The target, a 4'-phosphopantetheinyl transferase domain-containing protein from Eurybiavirus: MPQVIFETKDWSTMVFLFTNIDEPNHNGKAMTRAALREFIARQPVDSCVEPINVHWNKSDTHTYCVVACSRERVGVDIEYMKKRPFEKISRRYFDPTEVTDDMEIFFDIWCQKEAYTKWKKEKIADNMRAVVTRPMIPLDNLPDNTVGYLCT

The starting 68-residue minibinder: DDEEFDEAIDELVDIIMEEMPDEDDNSVTIRIIVGEDGNGRYYYFIFRLGDNIFVIIIIPKPPDKKKQ

The predicted pose of the binder on its target:
């Protein structure tokens, strides 16, 4: 069973973490399959009246992968933090109020924008400039040096 | 834990993954219908992926130990 790093009390949303994905023969389908299997198995099954929607969204970084599964639209992003020319990148791609040279602030903003964009299912590059206004759920229980956000 | 239910979920997920066009960002609508007759319980999986509708009928095997 994959590691669960987030779950709502009714299991309407769950996020699964996979590690060591840089090994030979990494299988992205196998990770998605395992997450879907565990998520679907926990859903209520006695309803003949209301179908259950299953949405999923995957993000990988470094040697880690998360799969978010939900009965509603979902977006997820994780980012392994590395030193970058943050001020140059944020000045070019972020809102002017978000320009920063701090690594943690940069990845916190970036990760939220990515998760939000995936949740919106809109075209991608133009959304990096807009400030995210939707409440975002920070993911805890990630490996060291990794930030993550869930958008529901 | 119901072994027949677990096997049904495994089969459902296998079919979803085989038919899914994009493993990273997708959705499916599933209706699970539990039926029963004199031979046992049935699980019907009706799901939609894109414009296609798939129906899977899974007939549960008898339990190893019967309780009355």
């Amino acid at each position: 069973m994959p590691q669960v790093i987030f779950e709502t009390k009714d299991w309407s949303t769950m996020v699964f973490l996979f590690t060591n994905i840089d090994e030979p023969n990494h299988n992205g389908k196998a990770m998605t399959r395992a997450a879907l299997r565990e998520f679907i198995a926990r859903q209520p099954v006695d309803s003949c009246v209301e179908p259950i929607n299953v949405h999923w969204n995957k993000s990988d970084t470094h040697t880690y992968c998360v799969v978010a599964c939900s009965r509603e639209r979902v977006g997820v992003d994780i980012e392994y933090m590395k030193k970058r020319p943050f001020e140059k990148i944020s000045r070019r791609y972020f809102d002017p109020t978000e320009v920063t040279d701090d690594m943690e602030i940069f990845f916190d903003i970036w990760c939220q924008k990515e998760a939000y964009t995936k949740w919106k299912k809109e075209k991608i590059a133009d959304n990096m400039r807009a400030v995210v206004t939707r409440p975002m759920i920070p993911l805890d229980n990630l490996p060291d040096n990794t930030v993550g956000y869930l958008c529901t | 834990d119901d072994e027949e239910f677990d096997e049904a979920i495994d089969e459902l997920v296998d079919i979803i993954m085989e038919e899914m066009p994009d493993e990273d960002d997708n959705s499916v609508t599933i209706r699970i219908i539990v039926g029963e007759d004199g031979n046992g319980r049935y699980y019907y999986f009706i799901f939609r992926l894109g414009d296609n509708i798939f129906v899977i009928i899974i007939i549960p095997k008898p339990p190893d130990k019967k309780k009355q």

The site pairs a target helix, Lys29 to Ala41, with a strand, Ile52 to Lys58, joined by a loop containing Val45 and Pro51. The binder lays its first helix against the target helix and runs its first strand alongside the target strand. All structures and outcomes here are computed, and none is measured. Each trial is compared with the parent sequence, the best design up to that point.

Trial 1 makes T29I and V34Y, and the predicted interaction is essentially undisturbed. On the binder's first strand, Ile29 gives up threonine's hydrogen bond to target Asn53 and its contact with Pro51. Tyr34, like the valine before it, only grazes the target loop. The parent sequence stays.

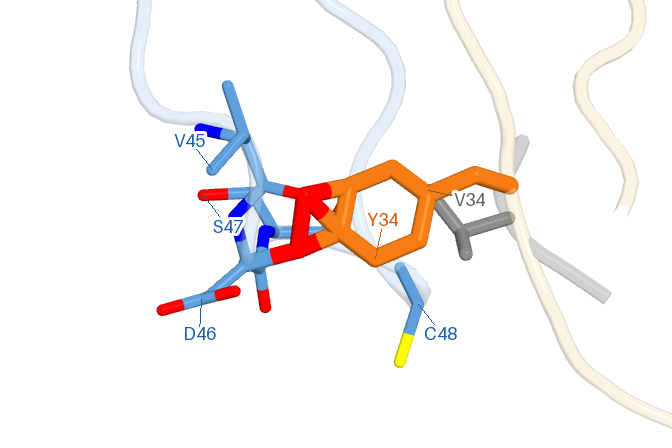
V34Y near target Val45, Asp46 and Cys48, with the old side chain gray, the new one orange and target residues blue. Throughout, dashed lines are the polar contacts of just the one model drawn; the text follows the consensus of the predictions, so the two can differ.

The short version for trial 2, N26G with I30V: likely better binding. Both strand positions keep their backbone hydrogen bonds, to target Trp56 and Ile52, while shedding side-chain contact with Trp56 and Val54. Binder Glu23 gains a backbone hydrogen bond to target Thr32. Smaller side chains may let the binder settle closer. Both replacements carry forward.

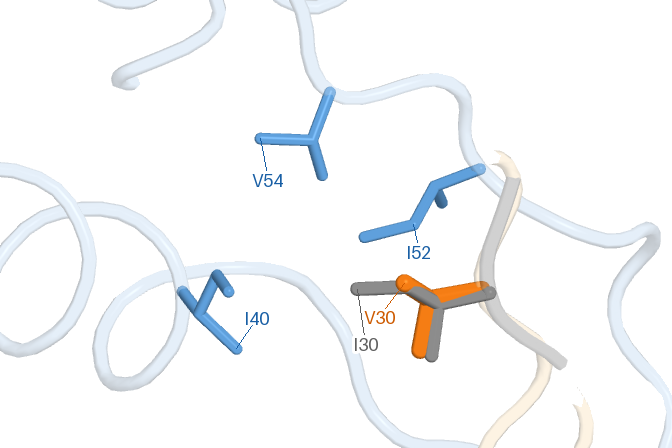
I30V with target Ile40, Ile52 and Val54.

In trial 3, predicted affinity for the D6Y, I9W, E23N variant goes down. On the binder helix, Tyr6 trades a salt bridge with target Arg37 for contact with Ala41, and Trp9 touches Ile40 but loses Arg37. In the loop, Asn23 keeps none of glutamate's links to target Lys29, Thr32, Trp56 and Lys58. Any of these losses could matter, and all three replacements are dropped.

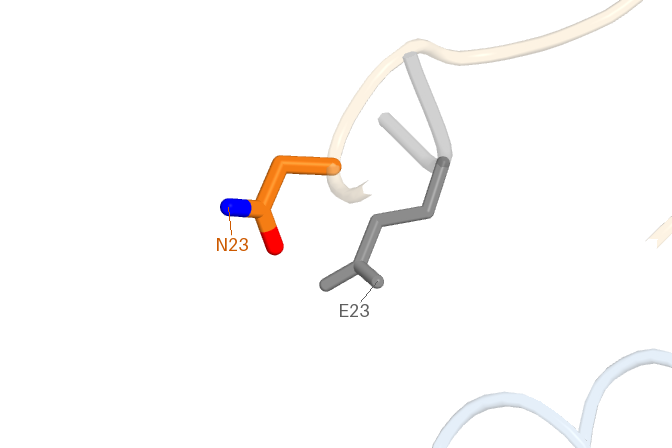
E23N, with no target residue close enough to be drawn.

My read on trial 4, I16V, M17L and D24N: probably no real difference in predicted affinity. Binder Val16 still touches target Trp56, and Leu17 exchanges Lys29 for Leu36 along the target helix. Asn24 keeps the backbone pairing with target Lys58 and substitutes a hydrogen bond for the salt bridge, suggesting that this charge is dispensable. The parent sequence stands.

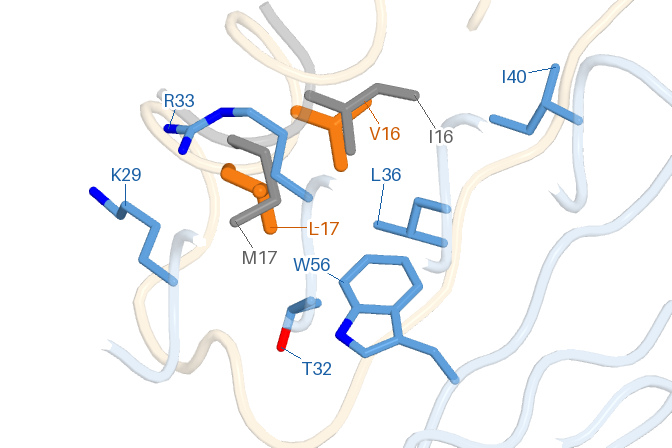
M17L and I16V with target Lys29, Thr32, Arg33, Leu36 and Trp56.

As a result of D14Y and G26N in trial 5, much predicted affinity is lost. The model cannot place the binder with confidence, so new contacts cannot be read. Tyrosine removes the helix charge that paired with target Arg33. Since the starting design docked with Asn26, suspicion leans toward D14Y, though it is not tested alone. Neither is kept.

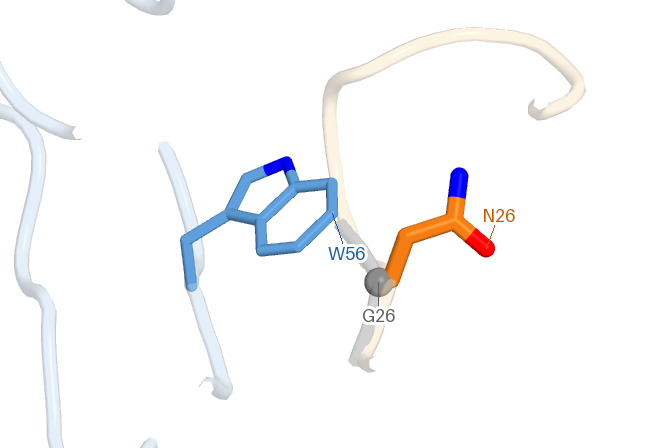
G26N beside target Trp56.

Trial 6, the V13Q and G26Y mutant, is classed as strongly affinity-reducing in the prediction. Again no reliable bound arrangement emerges. Binder Val13 had nestled against target Leu36 and the stems of Arg33 and Arg37, a setting that may suit a polar amide poorly. Tyrosine could also crowd the strand pairing at target Trp56. Both are discarded.

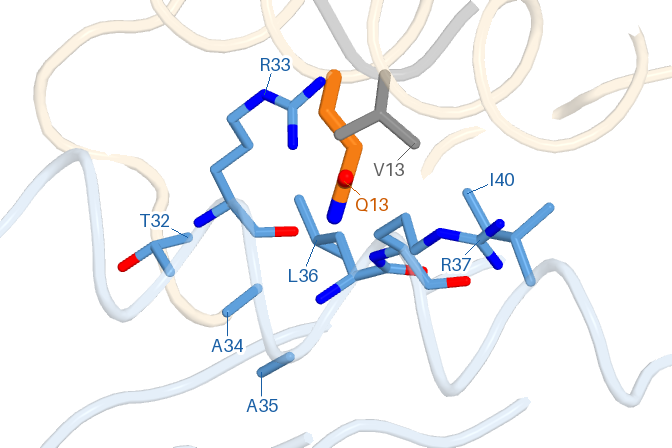
V13Q laid onto the earlier pose, near target Arg33, Leu36 and Arg37.

Due to D1M and E23P in trial 7, the modelled interaction is reinforced. Binder position 1 has no lasting target contact before or after. Pro23 loses glutamate's salt bridge to target Lys58 but keeps the Lys29 contact and backbone hydrogen bonds to Thr32 and Trp56. Proline may stiffen the loop in a shape that presents those bonds. Both join the parent sequence.

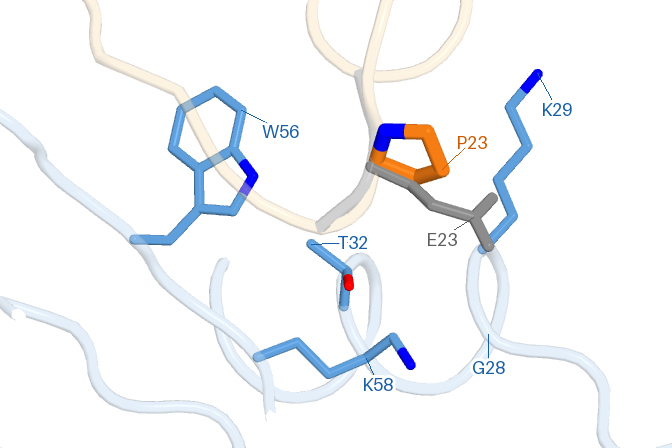
E23P among target Lys29, Thr32, Trp56 and Lys58.

For trial 8, with D24Y, G26Q and R31L, the short version is likely much worse binding. Binder Tyr24 loses all hold on target Lys58, and neighboring Pro23 and Asp25 lose their hydrogen bonds to the target. Gln26 still pairs with target Trp56, while Leu31 keeps Pro51 but cannot make arginine's bond to the Val49 backbone. The loop leading into the binder strand appears to have come loose. None carries forward.

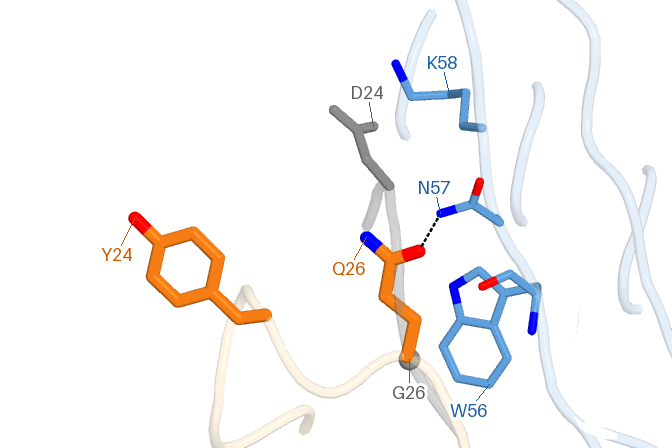
G26Q and D24Y with target Trp56, Asn57 and Lys58.

Trial 9 introduces D25L, S27T and V34F, and predicted affinity falls. On the binder strand, Leu25 still touches target Asn57 but forfeits the hydrogen bond to it and a salt bridge to Lys121. Thr27 adds hydrogen bonds to target His55 and Lys121, and Phe34 touches Val45 as valine did. Losing polarity at 25 may outweigh those additions. The parent sequence is retained.

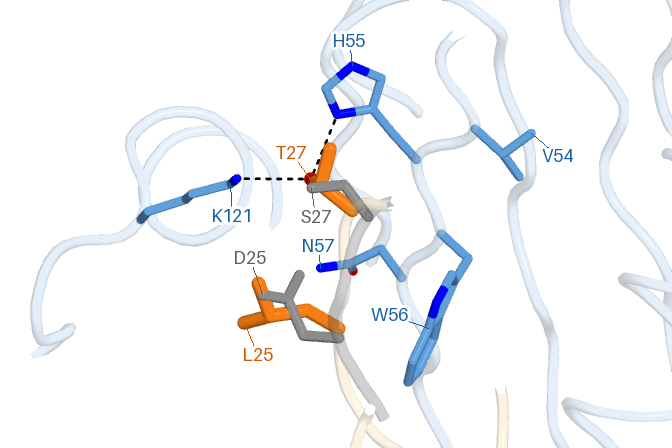
S27T and D25L with target His55, Asn57 and Lys121.

Here's my read on D10E and E18D in trial 10: probably a loss in predicted affinity. Binder Asp10 formed salt bridges with both Arg33 and Arg37 of the target, whereas Glu10 holds only Arg37. The shorter acid seems better placed between them. Asp18 loses only a glancing contact with target Lys29. Neither is adopted.

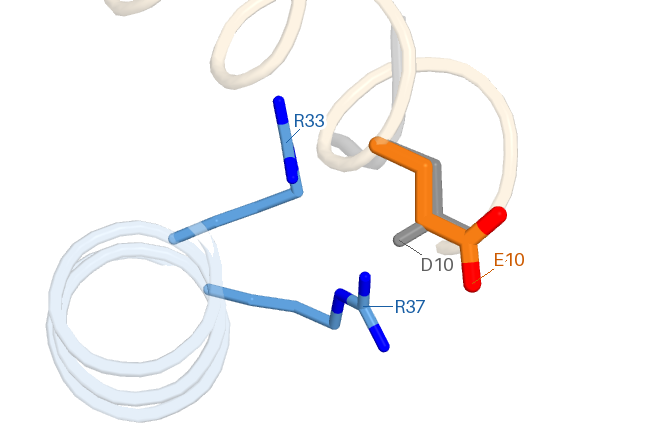
D10E facing target Arg33 and Arg37.

With S27V, F45L and K65L in trial 11, predicted affinity is gained. Val27 lies against target His55 as serine did, and its branched side chain may steady the binder strand. Binder positions 45 and 65 stay off the interface, so any effect there is presumably indirect. Contacts with target Val54 and Cys48 appear while others with Ile40 and Val49 fade, leaving the cause unclear. All three carry forward.

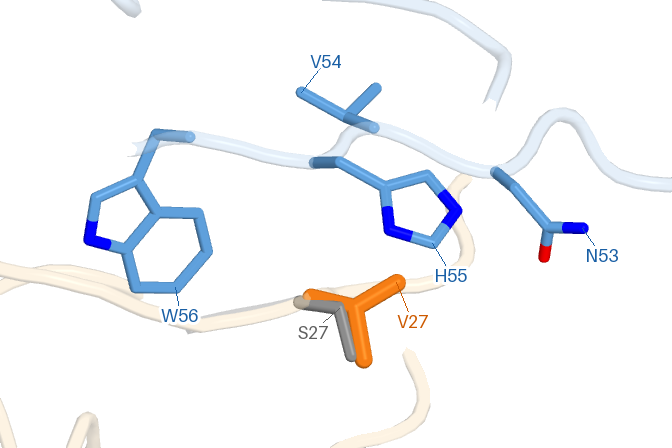
S27V beside target Asn53, Val54, His55 and Trp56.

The prediction classes trial 12, the D22Y, R31E and I32M mutant, as affinity-reducing. Binder Tyr22 loses a backbone hydrogen bond to target Trp56, and Glu31 keeps Pro51 but loses Cys48. Met32 touches target Val45 and Asp46 without isoleucine's backbone pairing to Val45. Both ends of the binder strand may be less secure. The parent sequence is unchanged.

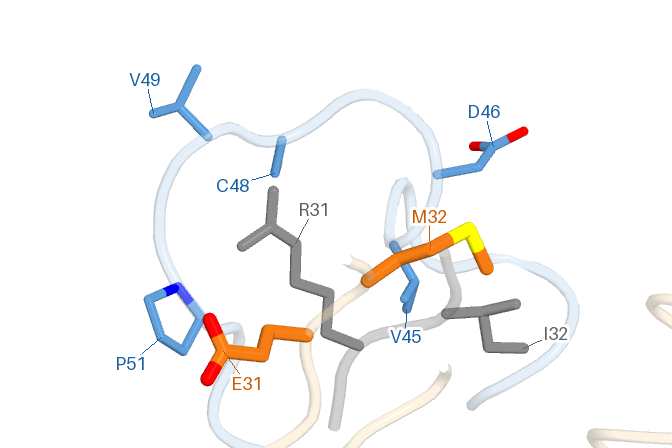
R31E and I32M with target Val45, Asp46, Cys48 and Pro51.

Due to V13L and D24E in trial 13, the predicted interaction is undermined. Binder Leu13 reaches target Leu36, but Asp6 and Ile9 lose hold of Arg37, as if the extra bulk shifts the helix. Glu24 preserves the links to target Lys58 yet comes close to the like-charged Asp60. Both are dropped.

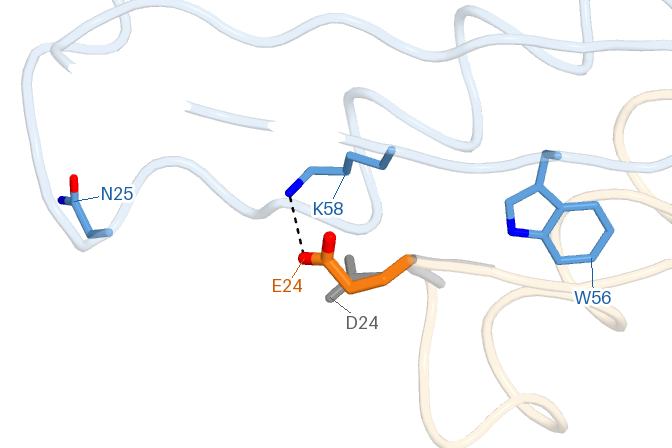
D24E near target Asn25, Trp56 and Lys58.

In short, trial 14, F5Y with D10E, likely binds far worse. At the start of the binder helix, position 5 moves from target Asp46 to Val45. Glu10 again lacks the salt bridge to target Arg33, and also loses a backbone hydrogen bond to it. The repeat strengthens the case for aspartate, although D10E never appears alone. Neither is kept.

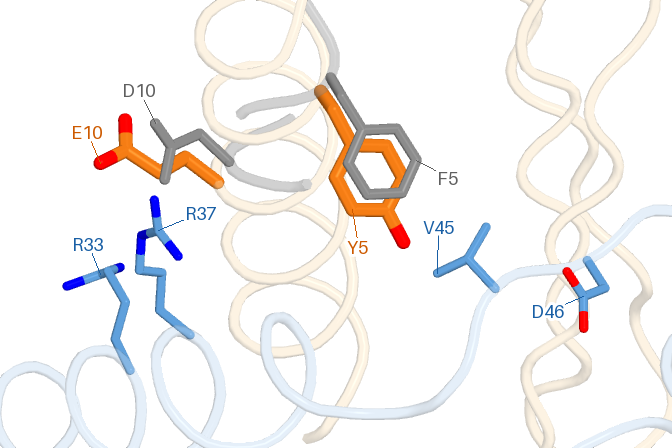
D10E and F5Y with target Arg33, Arg37, Val45 and Asp46.

Predicted affinity for trial 15, the M20V and D25E variant, goes up. In the binder loop, Val20 maintains methionine's contact with target Trp56. Glu25 keeps the hydrogen bond to target Asn57 without the Lys121 salt bridge, so that bridge seems optional. Binder Val30 takes over from Val28 against target Val54. These contacts do not clearly explain the gain. Both replacements enter the parent sequence.

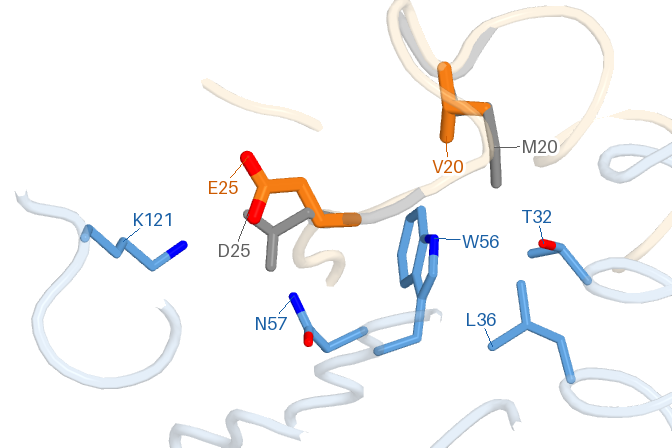
D25E and M20V with target Leu36, Trp56, Asn57 and Lys121.

I read trial 16, F5L, V13A and R41E, as a probable loss in modelled affinity. Binder Leu5 no longer holds target Asp46, and Ala13 touches the target arginines but falls short of Leu36. Binder position 41 stays away from the interface. The smaller side chains may leave the helix face underfilled. All three are set aside.

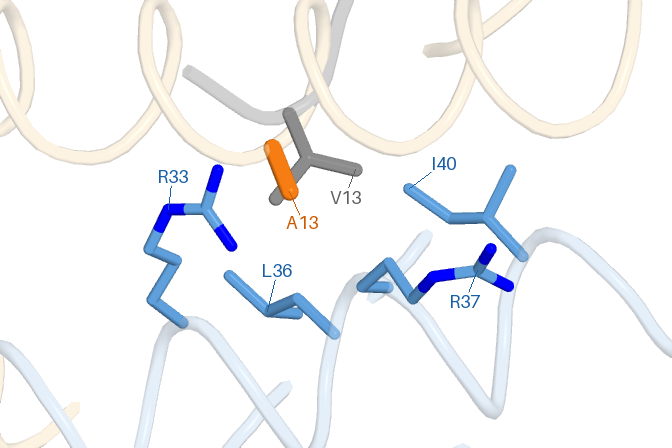
V13A with target Arg33, Leu36, Arg37 and Ile40.

As a result of F5L and I32M in trial 17, predicted affinity is lost. Binder Leu5 shifts from target Asp46 to Val45. Met32 spreads across target Ile40, Gln43 and Val45, and its backbone pairs with Asp46 instead of Val45. The wider contact may come at the cost of strand alignment. The parent sequence remains.

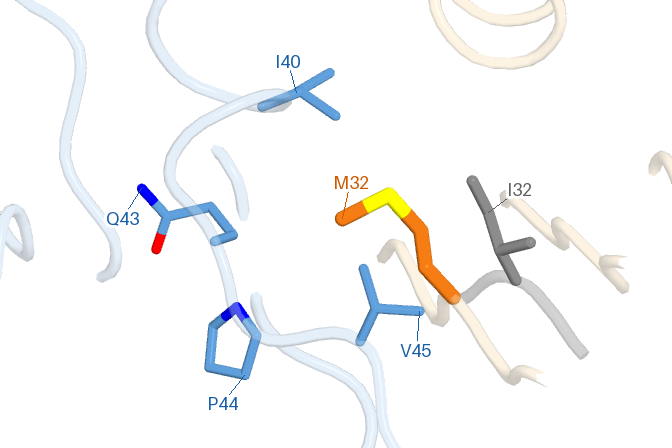
I32M with target Ile40, Gln43, Pro44 and Val45.

Trial 18, the I32M and V34L mutant, is predicted to be affinity-reducing. This time binder Met32 keeps the backbone pairing with target Val45, so altered pairing cannot explain every methionine result. Leu34 loses a faint contact with target Asp46, and binder Thr29 and Val30 slip off Asn53 and Val54. Stiffer isoleucine may support the strand better than flexible methionine. Neither is adopted.

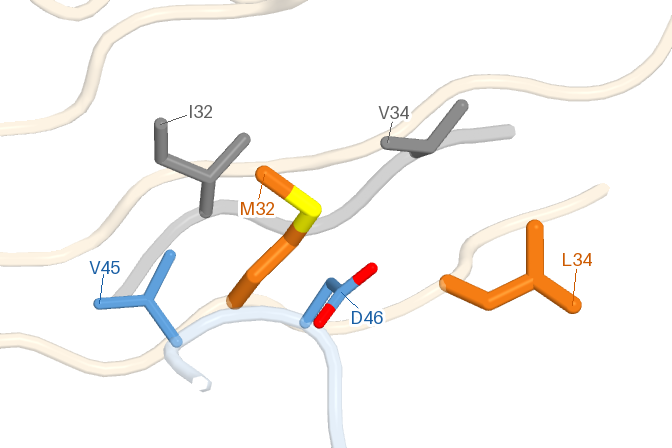
I32M and V34L near target Val45 and Asp46.

The best design comes from trial 15 and carries D1M, M20V, E23P, D25E, N26G, S27V, I30V, F45L and K65L. It has a confidently modelled interface and is predicted to bind far better than the start.

Its sequence: MDEEFDEAIDELVDIIMEEVPDPDEGVVTVRIIVGEDGNGRYYYLIFRLGDNIFVIIIIPKPPDLKKQ

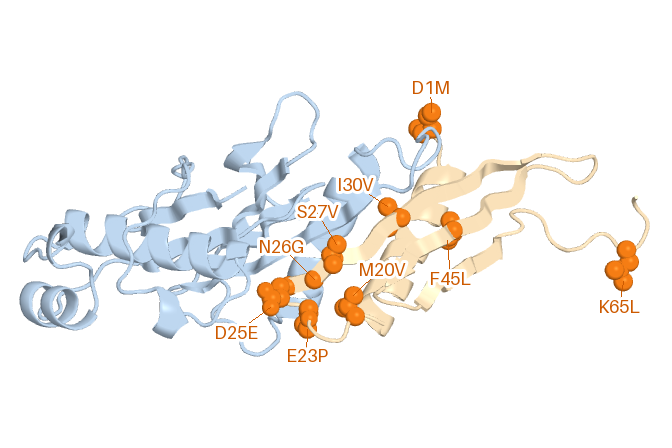
The final complex, target pale blue and binder pale orange, with side chains that differ from the start as orange spheres.

Every trial combines replacements, so preferences at single positions are inferences. Against the target helix, the predictions favor aspartates at binder positions 6, 10 and 14 to meet Arg33 and Arg37. Between them they favor nonpolar Ile9 and a compact Val13, with methionine or leucine at 17 and Phe5 beside the target loop.

Along the target strand and loop, they favor backbone pairing from binder positions 24, 26, 28, 30 and 32 to Lys58, Trp56, Val54, Ile52 and Val45. The preferred pattern is proline at 23, aspartate or asparagine at 24, an acid at 25 to reach target Asn57, and glycine at 26. Valines follow at 27, 28 and 30, then Arg31 and Ile32, with Val20 resting against target Trp56.

The predictions argue against aromatics in place of the acids at binder positions 6, 14, 22 and 24, and against lengthening Asp10 or Asp24. They also disfavor replacing Phe5 or Val13, enlarging Gly26, and putting methionine at 32.